Substitutions in a minibinder against an anti-sigma factor antagonist

A tyrosine stands out among the isoleucines, leucines and small polar residues of this site, which spans helices and a neighbouring strand edge. The target is an anti-sigma factor antagonist from the Bacteroidota/Chlorobiota group.

Target sequence: MKTRTINDGAVGIIEVKSSLINEEEIALLKDAVSDFIEQGIKRVIIDLSKVNLINSIGIGALISAYTNFSRNGGEILLSGVNKSIKNIFIITKLSTVFEIYDKTEEAINKFQLTKINKIIN

Starting binder, 68 residues: SEMRRKLLILKRALRILRRDPGQLIPGEDADVDEEEAEEESARAAQGAPRFFREELDEVDEAIAEVDQ

Modelled complex:
Amino acid sequence: MKTRTINDGAVGIIEVKSSLINEEEIALLKDAVSDFIEQGIKRVIIDLSKVNLINSIGIGALISAYTNFSRNGGEILLSGVNKSIKNIFIITKLSTVFEIYDKTEEAINKFQLTKINKIIN
Amino acid sequence: SEMRRKLLILKRALRILRRDPGQLIPGEDADVDEEEAEEESARAAQGAPRFFREELDEVDEAIAEVDQ
Repeated sequence: MKTRTINDGAVGIIEVKSSLINEEEIALLKDAVSDFIEQGIKRVIIDLSKVNLINSIGIGALISAYTNFSRNGGEILLSGVNKSIKNIFIITKLSTVFEIYDKTEEAINKFQLTKINKIIN
Repeated sequence: SEMRRKLLILKRALRILRRDPGQLIPGEDADVDEEEAEEESARAAQGAPRFFREELDEVDEAIAEVDQ
């Protein structure tokens, strides 16, 4: 699990490494989410491009991340979701809740566009 | 409310997922021994028999906050 921030701490990025299927990996994700919330970082991208295995517990952790960021006025985007995982998101209708991007750069651009709109308004 | 609708979708998804918490979803490019990964996933699922209680509570709390 690797974490970084960009735009002077305005956006957090969580890179999940190879899998999200066990308690240790789930705890690492939940800790990264909690750490960003404590830092006041409200915009996060979860990069799943290196994830080749996920289970229902892993998807539950993503749901928890979304819920906790939403409660704190924040937003989570997903990037790099492979076809098999995306199909599960479609079947469960999670694709209507999570904004999913092919690449992390596209998700970063979404946050930059939203920042511009808030300034203008 | 759009957020309330999204939270209800999350709640339903957790209920579906709770029925098979160890269900493995391999990626297309997975270079992984699927039998070994399936055993690890099943073992992790056995260790969490109260699956999604925290997640469901979090979603319910978020819904209550939106309804306020």

The binder's first helix lies against that tyrosine, Tyr66, its short strand pairs with target Ile54, and its second helix reaches from target Asn22 to Arg71. All structures and outcomes here are computed predictions, not measurements. Each mutant is compared with its parent, the best design so far.

Mutant 1. The substitutions are p.Ala13Met and p.Leu17Val in the first helix and p.Ala62Asp in the second. Ala13 touches target Leu94, Leu17 meets target Ser56 and Ile59, and Ala62 meets target Arg71. Predicted affinity trails the parent's by a wide margin. Met13 adds target Ile63 and Thr92, and Asp62 forms a salt bridge with Arg71, but Val17 loses Ile59. The binder shifts and loses its backbone bond to target Ile54, which may outweigh the gains.

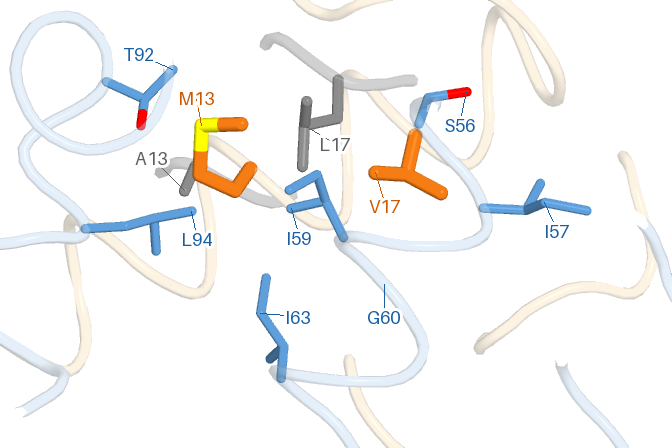
Binder p.Leu17Val and p.Ala13Met near target Ile59, Ile63 and Leu94, with old side chains gray, new ones orange and target residues blue. Throughout, dashed lines are the polar contacts of just the one model drawn; the discussion ignores those that don't recur across predictions.

Mutant 2. Loop substitutions p.Pro21Ser and p.Glu28Tyr accompany p.Glu58Ser in the second helix. Pro21 bonds to the backbone of target Ser56, Glu28 grazes target Asn82 and Lys83, and Glu58 hydrogen-bonds to target Ser64 and Asn68. Carrying these, the binder forms a much weaker modelled interaction. Tyr28 reaches target Ile88, Ser58 bonds to target Arg71 instead, and Ser21 only skims Ser56. Losing the original hydrogen bonds is a plausible cause.

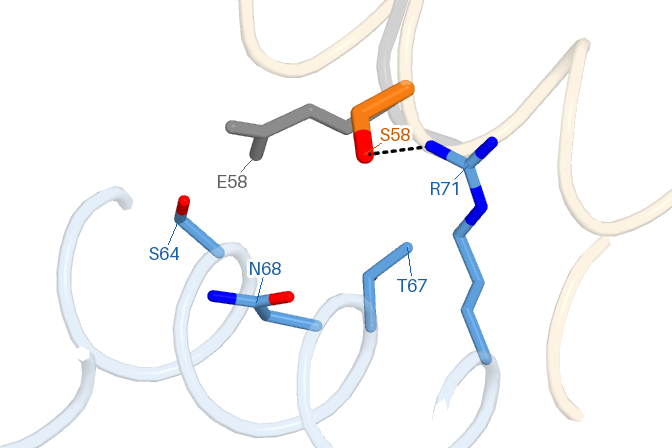
Binder p.Glu58Ser with target Ser64, Asn68 and Arg71.

Mutant 3. In the first helix, p.Lys6Arg replaces a lysine resting on target Val97. The short version: no predicted change in binding. Arginine keeps that contact, presumably because both residues offer an aliphatic stem with a positive tip.

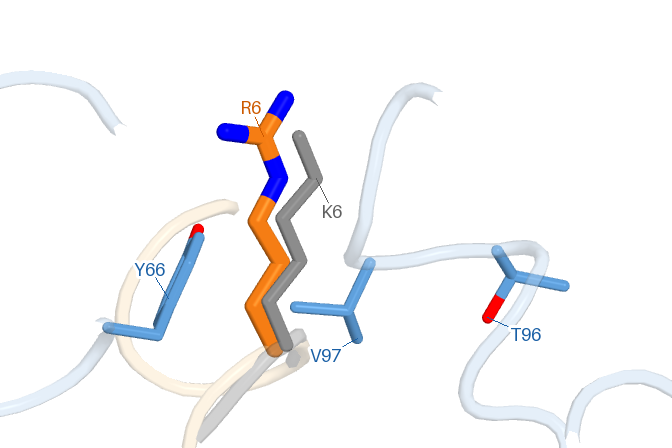
Binder p.Lys6Arg with target Tyr66, Thr96 and Val97.

Mutant 4. This combines p.Leu14Tyr, p.Asp20Glu and p.Ala48Ser. First-helix Leu14 touches target Ile63, loop Asp20 has a backbone hydrogen bond with target Ser56, and second-helix Ala48 has no lasting contact. Set against the parent, the prediction is worse. Tyr14 keeps Ile63 and hydrogen-bonds to target Gly60 and Ser64, while Glu20 and Ser48 behave as before. Binder Pro21 and Glu58 lose bonds to target Ser56 and Asn68, respectively, perhaps because the ring displaces its neighbours.

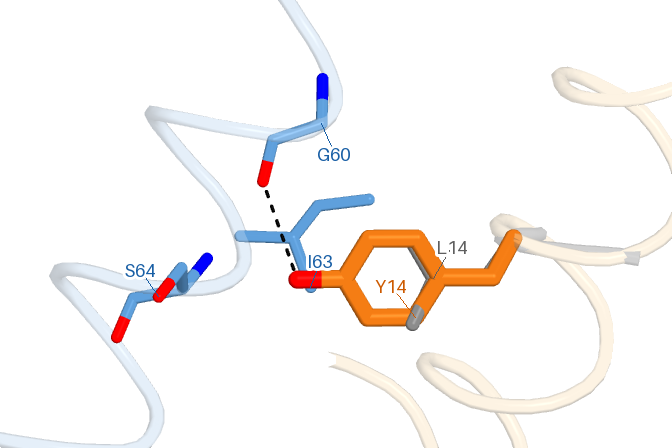
Binder p.Leu14Tyr with target Gly60, Ile63 and Ser64.

Mutant 5. Near the binder's N-terminus, p.Met3Phe replaces a residue touching target Ser70. It yields a binder expected to grip about as firmly as the parent. The ring also meets target Tyr66, but an aromatic contact at this edge apparently adds little.

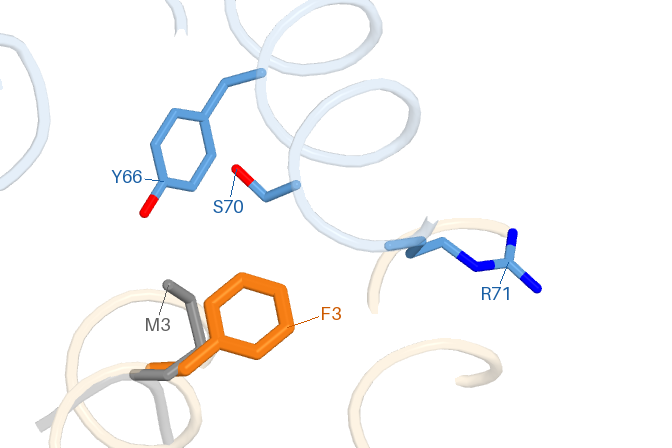
Binder p.Met3Phe with target Tyr66 and Ser70.

Mutant 6. Here p.Leu10Tyr comes with p.Gly22Asn and p.Ala48Met. First-helix Leu10 nestles among target Ile63, Tyr66 and Val97, loop Gly22 brushes target Asn55, and Ala48 has no regular partner. Computed affinity falls below the parent's. Tyr10 adds target Leu94 and Phe98, while Asn22 and Met48 make no lasting contact. A hydroxyl may be costly in this greasy patch, though its effect is not isolated.

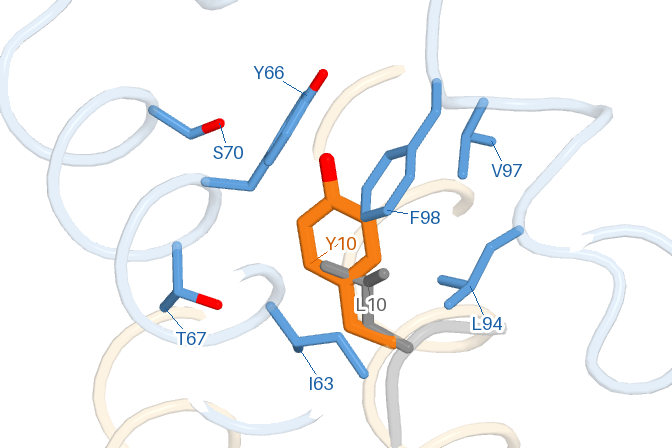
Binder p.Leu10Tyr with target Ile63, Tyr66, Leu94, Val97 and Phe98.

Mutant 7. On the strand, p.Ile25Phe replaces a residue that pairs with the backbone of target Ile54 and touches target Ile54, Ser84, Ile85 and Ile88. With it, the predicted interaction is stronger, and this mutant becomes the parent. Phe25 keeps the pairing and trades Ser84 and Ile85 for target Asn55 and Ile59, while binder Gln23 gains a backbone bond to target Ser56. The ring probably fills the hydrophobic space beside the strand more completely.

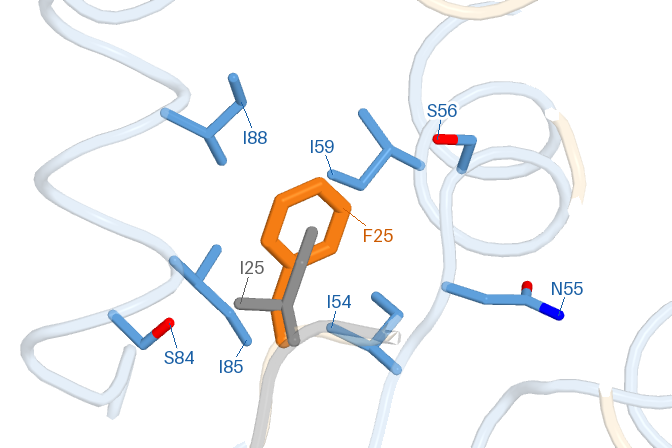
Binder p.Ile25Phe with target Ile54, Asn55, Ile59 and Ile88.

Mutant 8. In the first helix, p.Ile9Asp replaces a side chain lying against target Lys93 and Val97. In brief, predicted binding is worse. Asp9 only grazes target Thr96 and Val97, the pose moves, and binder Lys6 leaves Val97. A short carboxylate likely covers this nonpolar surface poorly, and aspartate also disfavors helices.

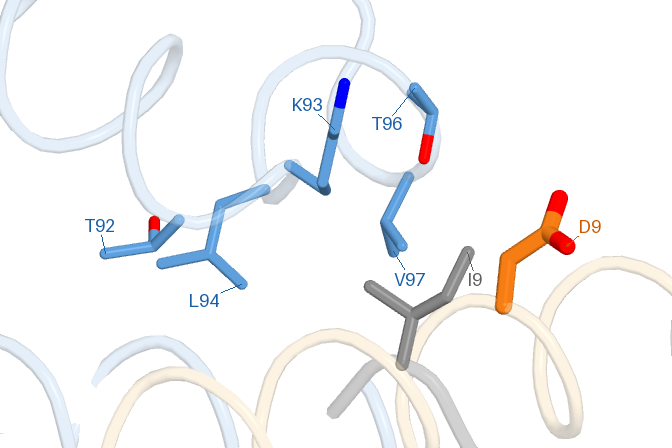
Binder p.Ile9Asp with target Lys93, Thr96 and Val97.

Mutant 9. The strand substitution p.Pro26Phe replaces a proline that skims target Asn52, Leu53, Asn82 and Ser84. Mutant and parent come out roughly equivalent in the prediction. Phe26 settles against Leu53 while binder Ile16 loses target Thr92, so gain and loss may cancel.

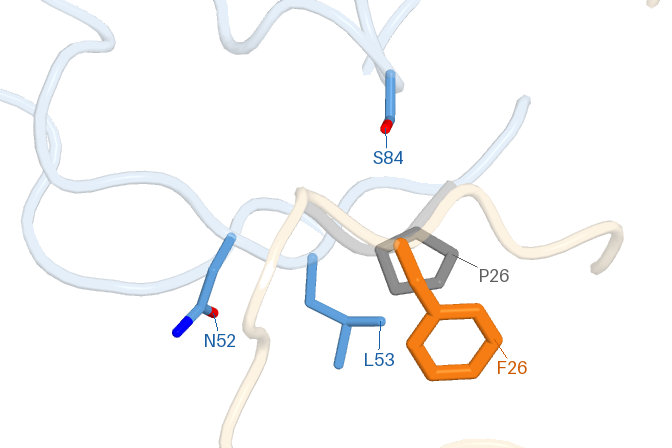
Binder p.Pro26Phe with target Asn52, Leu53 and Ser84.

Mutant 10. With p.Leu17Arg, the residue changed is the leucine against target Ser56 and Ile59. The resulting binder is predicted to grip far less firmly. Arg17 keeps Ser56 but loses Ile59, as Val17 does in mutant 1, suggesting that this position needs a nonpolar side chain with enough reach.

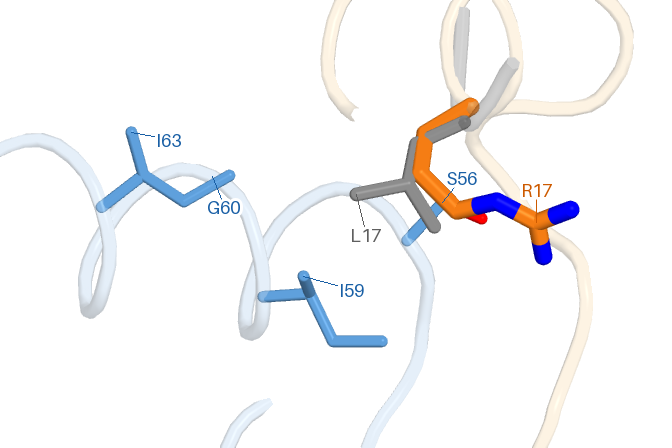
Binder p.Leu17Arg with target Ser56 and Ile59.

Mutant 11. The substitutions are p.Pro26Val, p.Gly27Ala and p.Glu65Asp. Pro26 has only glancing contacts, loop Gly27 bonds to the backbone of target Asn52, and second-helix Glu65 forms a salt bridge with target Arg71. Predicted affinity exceeds the parent's, and all three are carried forward. Val26 rests on target Leu53, Ala27 keeps its bond and fits against target Asn52 and Asn82, and Asp65 retains the bridge. Binder Val32 and Ala37 also gain Leu53, so closer packing around the target strand may be responsible.

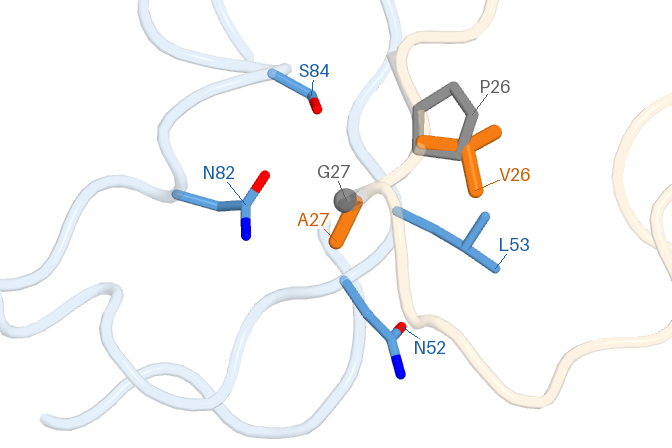
Binder p.Gly27Ala and p.Pro26Val with target Asn52, Leu53 and Asn82.

Mutant 12. This combines p.Ala13Glu, p.Ala27Val and p.Glu54Tyr. Ala13 touches target Leu94, Ala27 bonds to target Asn52, and second-helix Glu54 brushes target Lys30. Carrying them, the binder has a far weaker computed interaction. The pose shifts: Glu13 meets target Lys93 instead, Val27 loses the backbone bond, and Tyr54 hardly reaches target Ser64. Charge beside Leu94 or branching beside Asn52 could each be responsible.

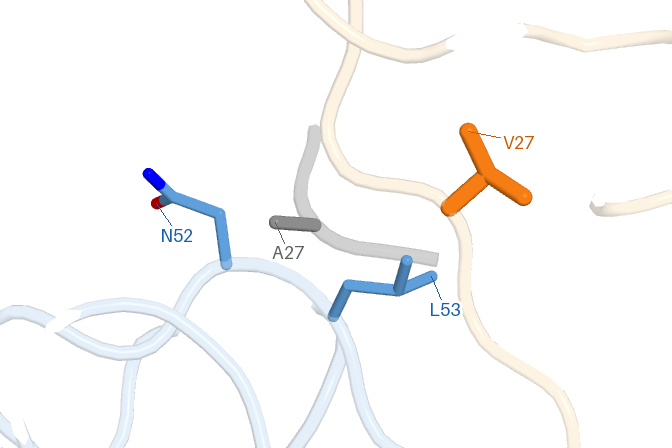
Binder p.Ala27Val with target Asn52 and Leu53, the old binder overlaid on the new pose.

Mutant 13. The second helix receives p.Ser41Gln, p.Ala45Leu and p.Glu54Asp. Ser41 hydrogen-bonds to target Asn55, while Ala45 and Glu54 graze target Ile57 and Lys30, respectively. The upshot is worse expected binding. Gln41 keeps the bond and lies against Asn55, Leu45 remains marginal, and Asp54 has no lasting contact. These local changes do not explain the drop, though some packing is lost elsewhere.

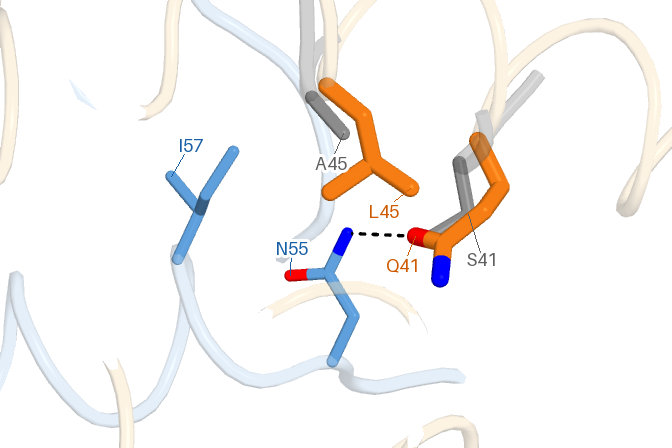
Binder p.Ser41Gln and p.Ala45Leu with target Asn55 and Ile57.

Mutant 14. Here p.Lys6Arg joins p.Asp20Met and p.Glu55Arg. Lys6 touches target Val97, Asp20 has its backbone bond with target Ser56, and second-helix Glu55 bridges to target Lys30 and contacts target Gly60. Against the parent, the prediction is better, and all three are kept. Arg6 and Met20 preserve the old contacts, whereas Arg55 loses the salt bridge and only skims the target. Binder Phe51 gains Gly60, but the contacts offer no clear explanation. Mutant 3 hints that position 6 is not the source.

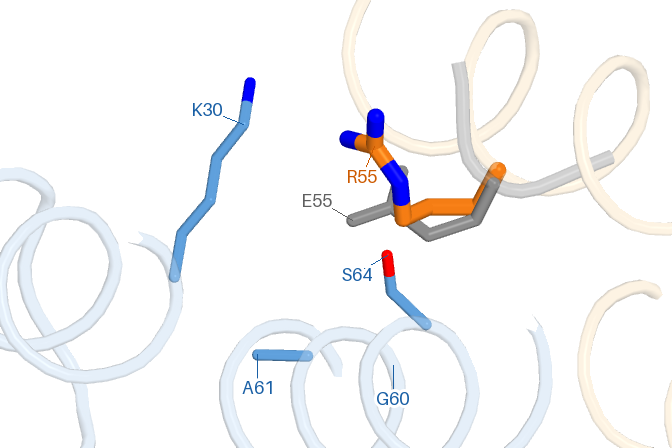
Binder p.Glu55Arg with target Lys30, Gly60 and Ser64.

Mutant 15. The loop substitution p.Glu28Tyr changes a residue that now has a backbone hydrogen bond with target Asn82. It yields a modelled grip about as firm as the parent's. The bond moves to target Ser84, apparently an even trade.

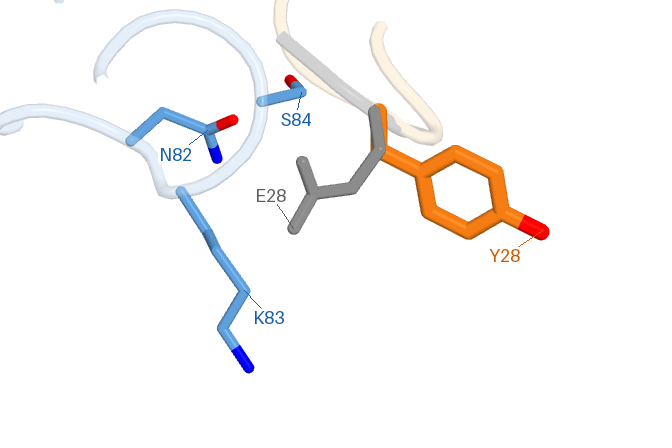
Binder p.Glu28Tyr with target Asn82, Lys83 and Ser84.

Mutant 16. With p.Glu28Asn, the same glutamate beside target Asn82 becomes a shorter amide. Predicted affinity roughly equals the parent's. The backbone bond again moves to target Ser84, suggesting that side-chain identity matters little here.

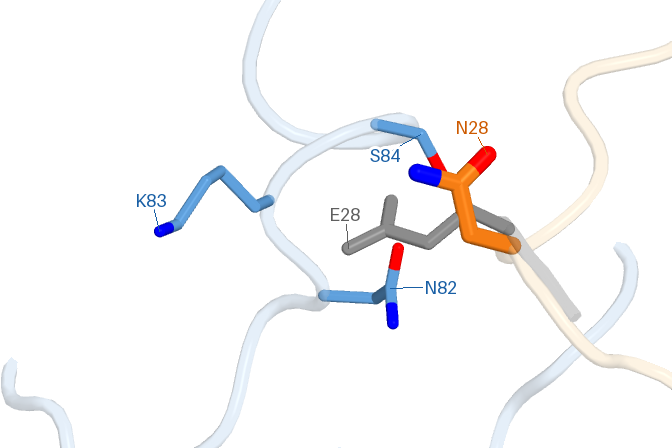
Binder p.Glu28Asn with target Asn82, Lys83 and Ser84.

Mutant 17. The substitutions are p.Arg6Lys, p.Gln23Lys and p.Ala27Gly. Arg6 touches target Val97, while loop residues Gln23 and Ala27 bond to the backbones of target Ser56 and Asn52. Carrying these, the binder about matches the parent's predicted interaction. Those contacts all survive, although Gly27 gives up packing against target Asn52 and Asn82. The alanine methyl therefore seems dispensable in this combination.

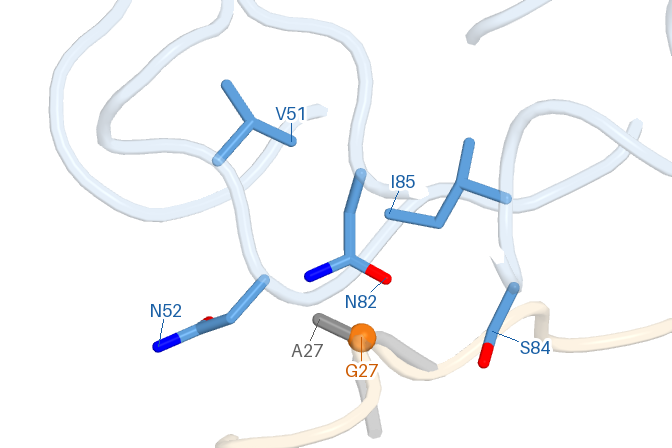
Binder p.Ala27Gly with target Asn52 and Asn82.

The best design overall is mutant 14, with a confidently modelled interface and far better predicted binding than the start. It carries p.Lys6Arg, p.Asp20Met, p.Ile25Phe, p.Pro26Val, p.Gly27Ala, p.Glu55Arg and p.Glu65Asp.

Final sequence: SEMRRRLLILKRALRILRRMPGQLFVAEDADVDEEEAEEESARAAQGAPRFFRERLDEVDEAIADVDQ

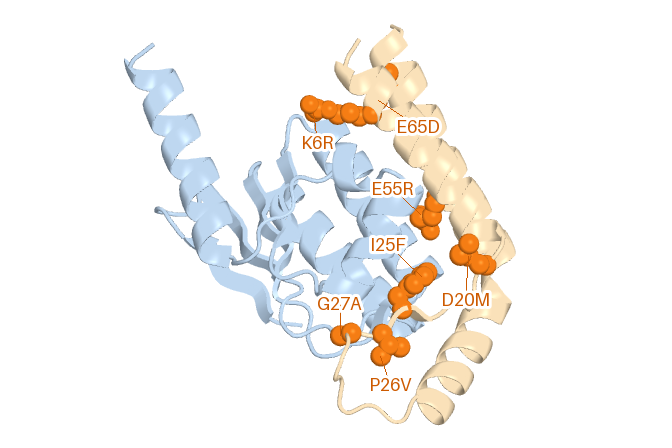
The final complex, with the target pale blue, the binder pale orange and side chains that differ from the start as orange spheres.

The predictions favor a binder that keeps backbone bonds to target Asn52, Ile54 and Ser56 and places phenylalanine at binder position 25, the only improvement traced to a single substitution. They favor aliphatic residues along the first helix, with binder Ile9, Leu10, Ala13, Leu14 and Leu17 covering target Ile59, Ile63, Tyr66, Leu94 and Val97. The best design also has a small residue at 27, Glu58 facing target Ser64, and acidic residues near target Arg71, while binder positions 3, 6, 26 and 28 tolerate some variety.

The clearest things to avoid are aspartate at binder position 9 and arginine at 17. Less certainly, since they appear only in combinations, the predictions also disfavor tyrosine at 10 or 14, bulk or charge at 13, and valine at 17 or 27.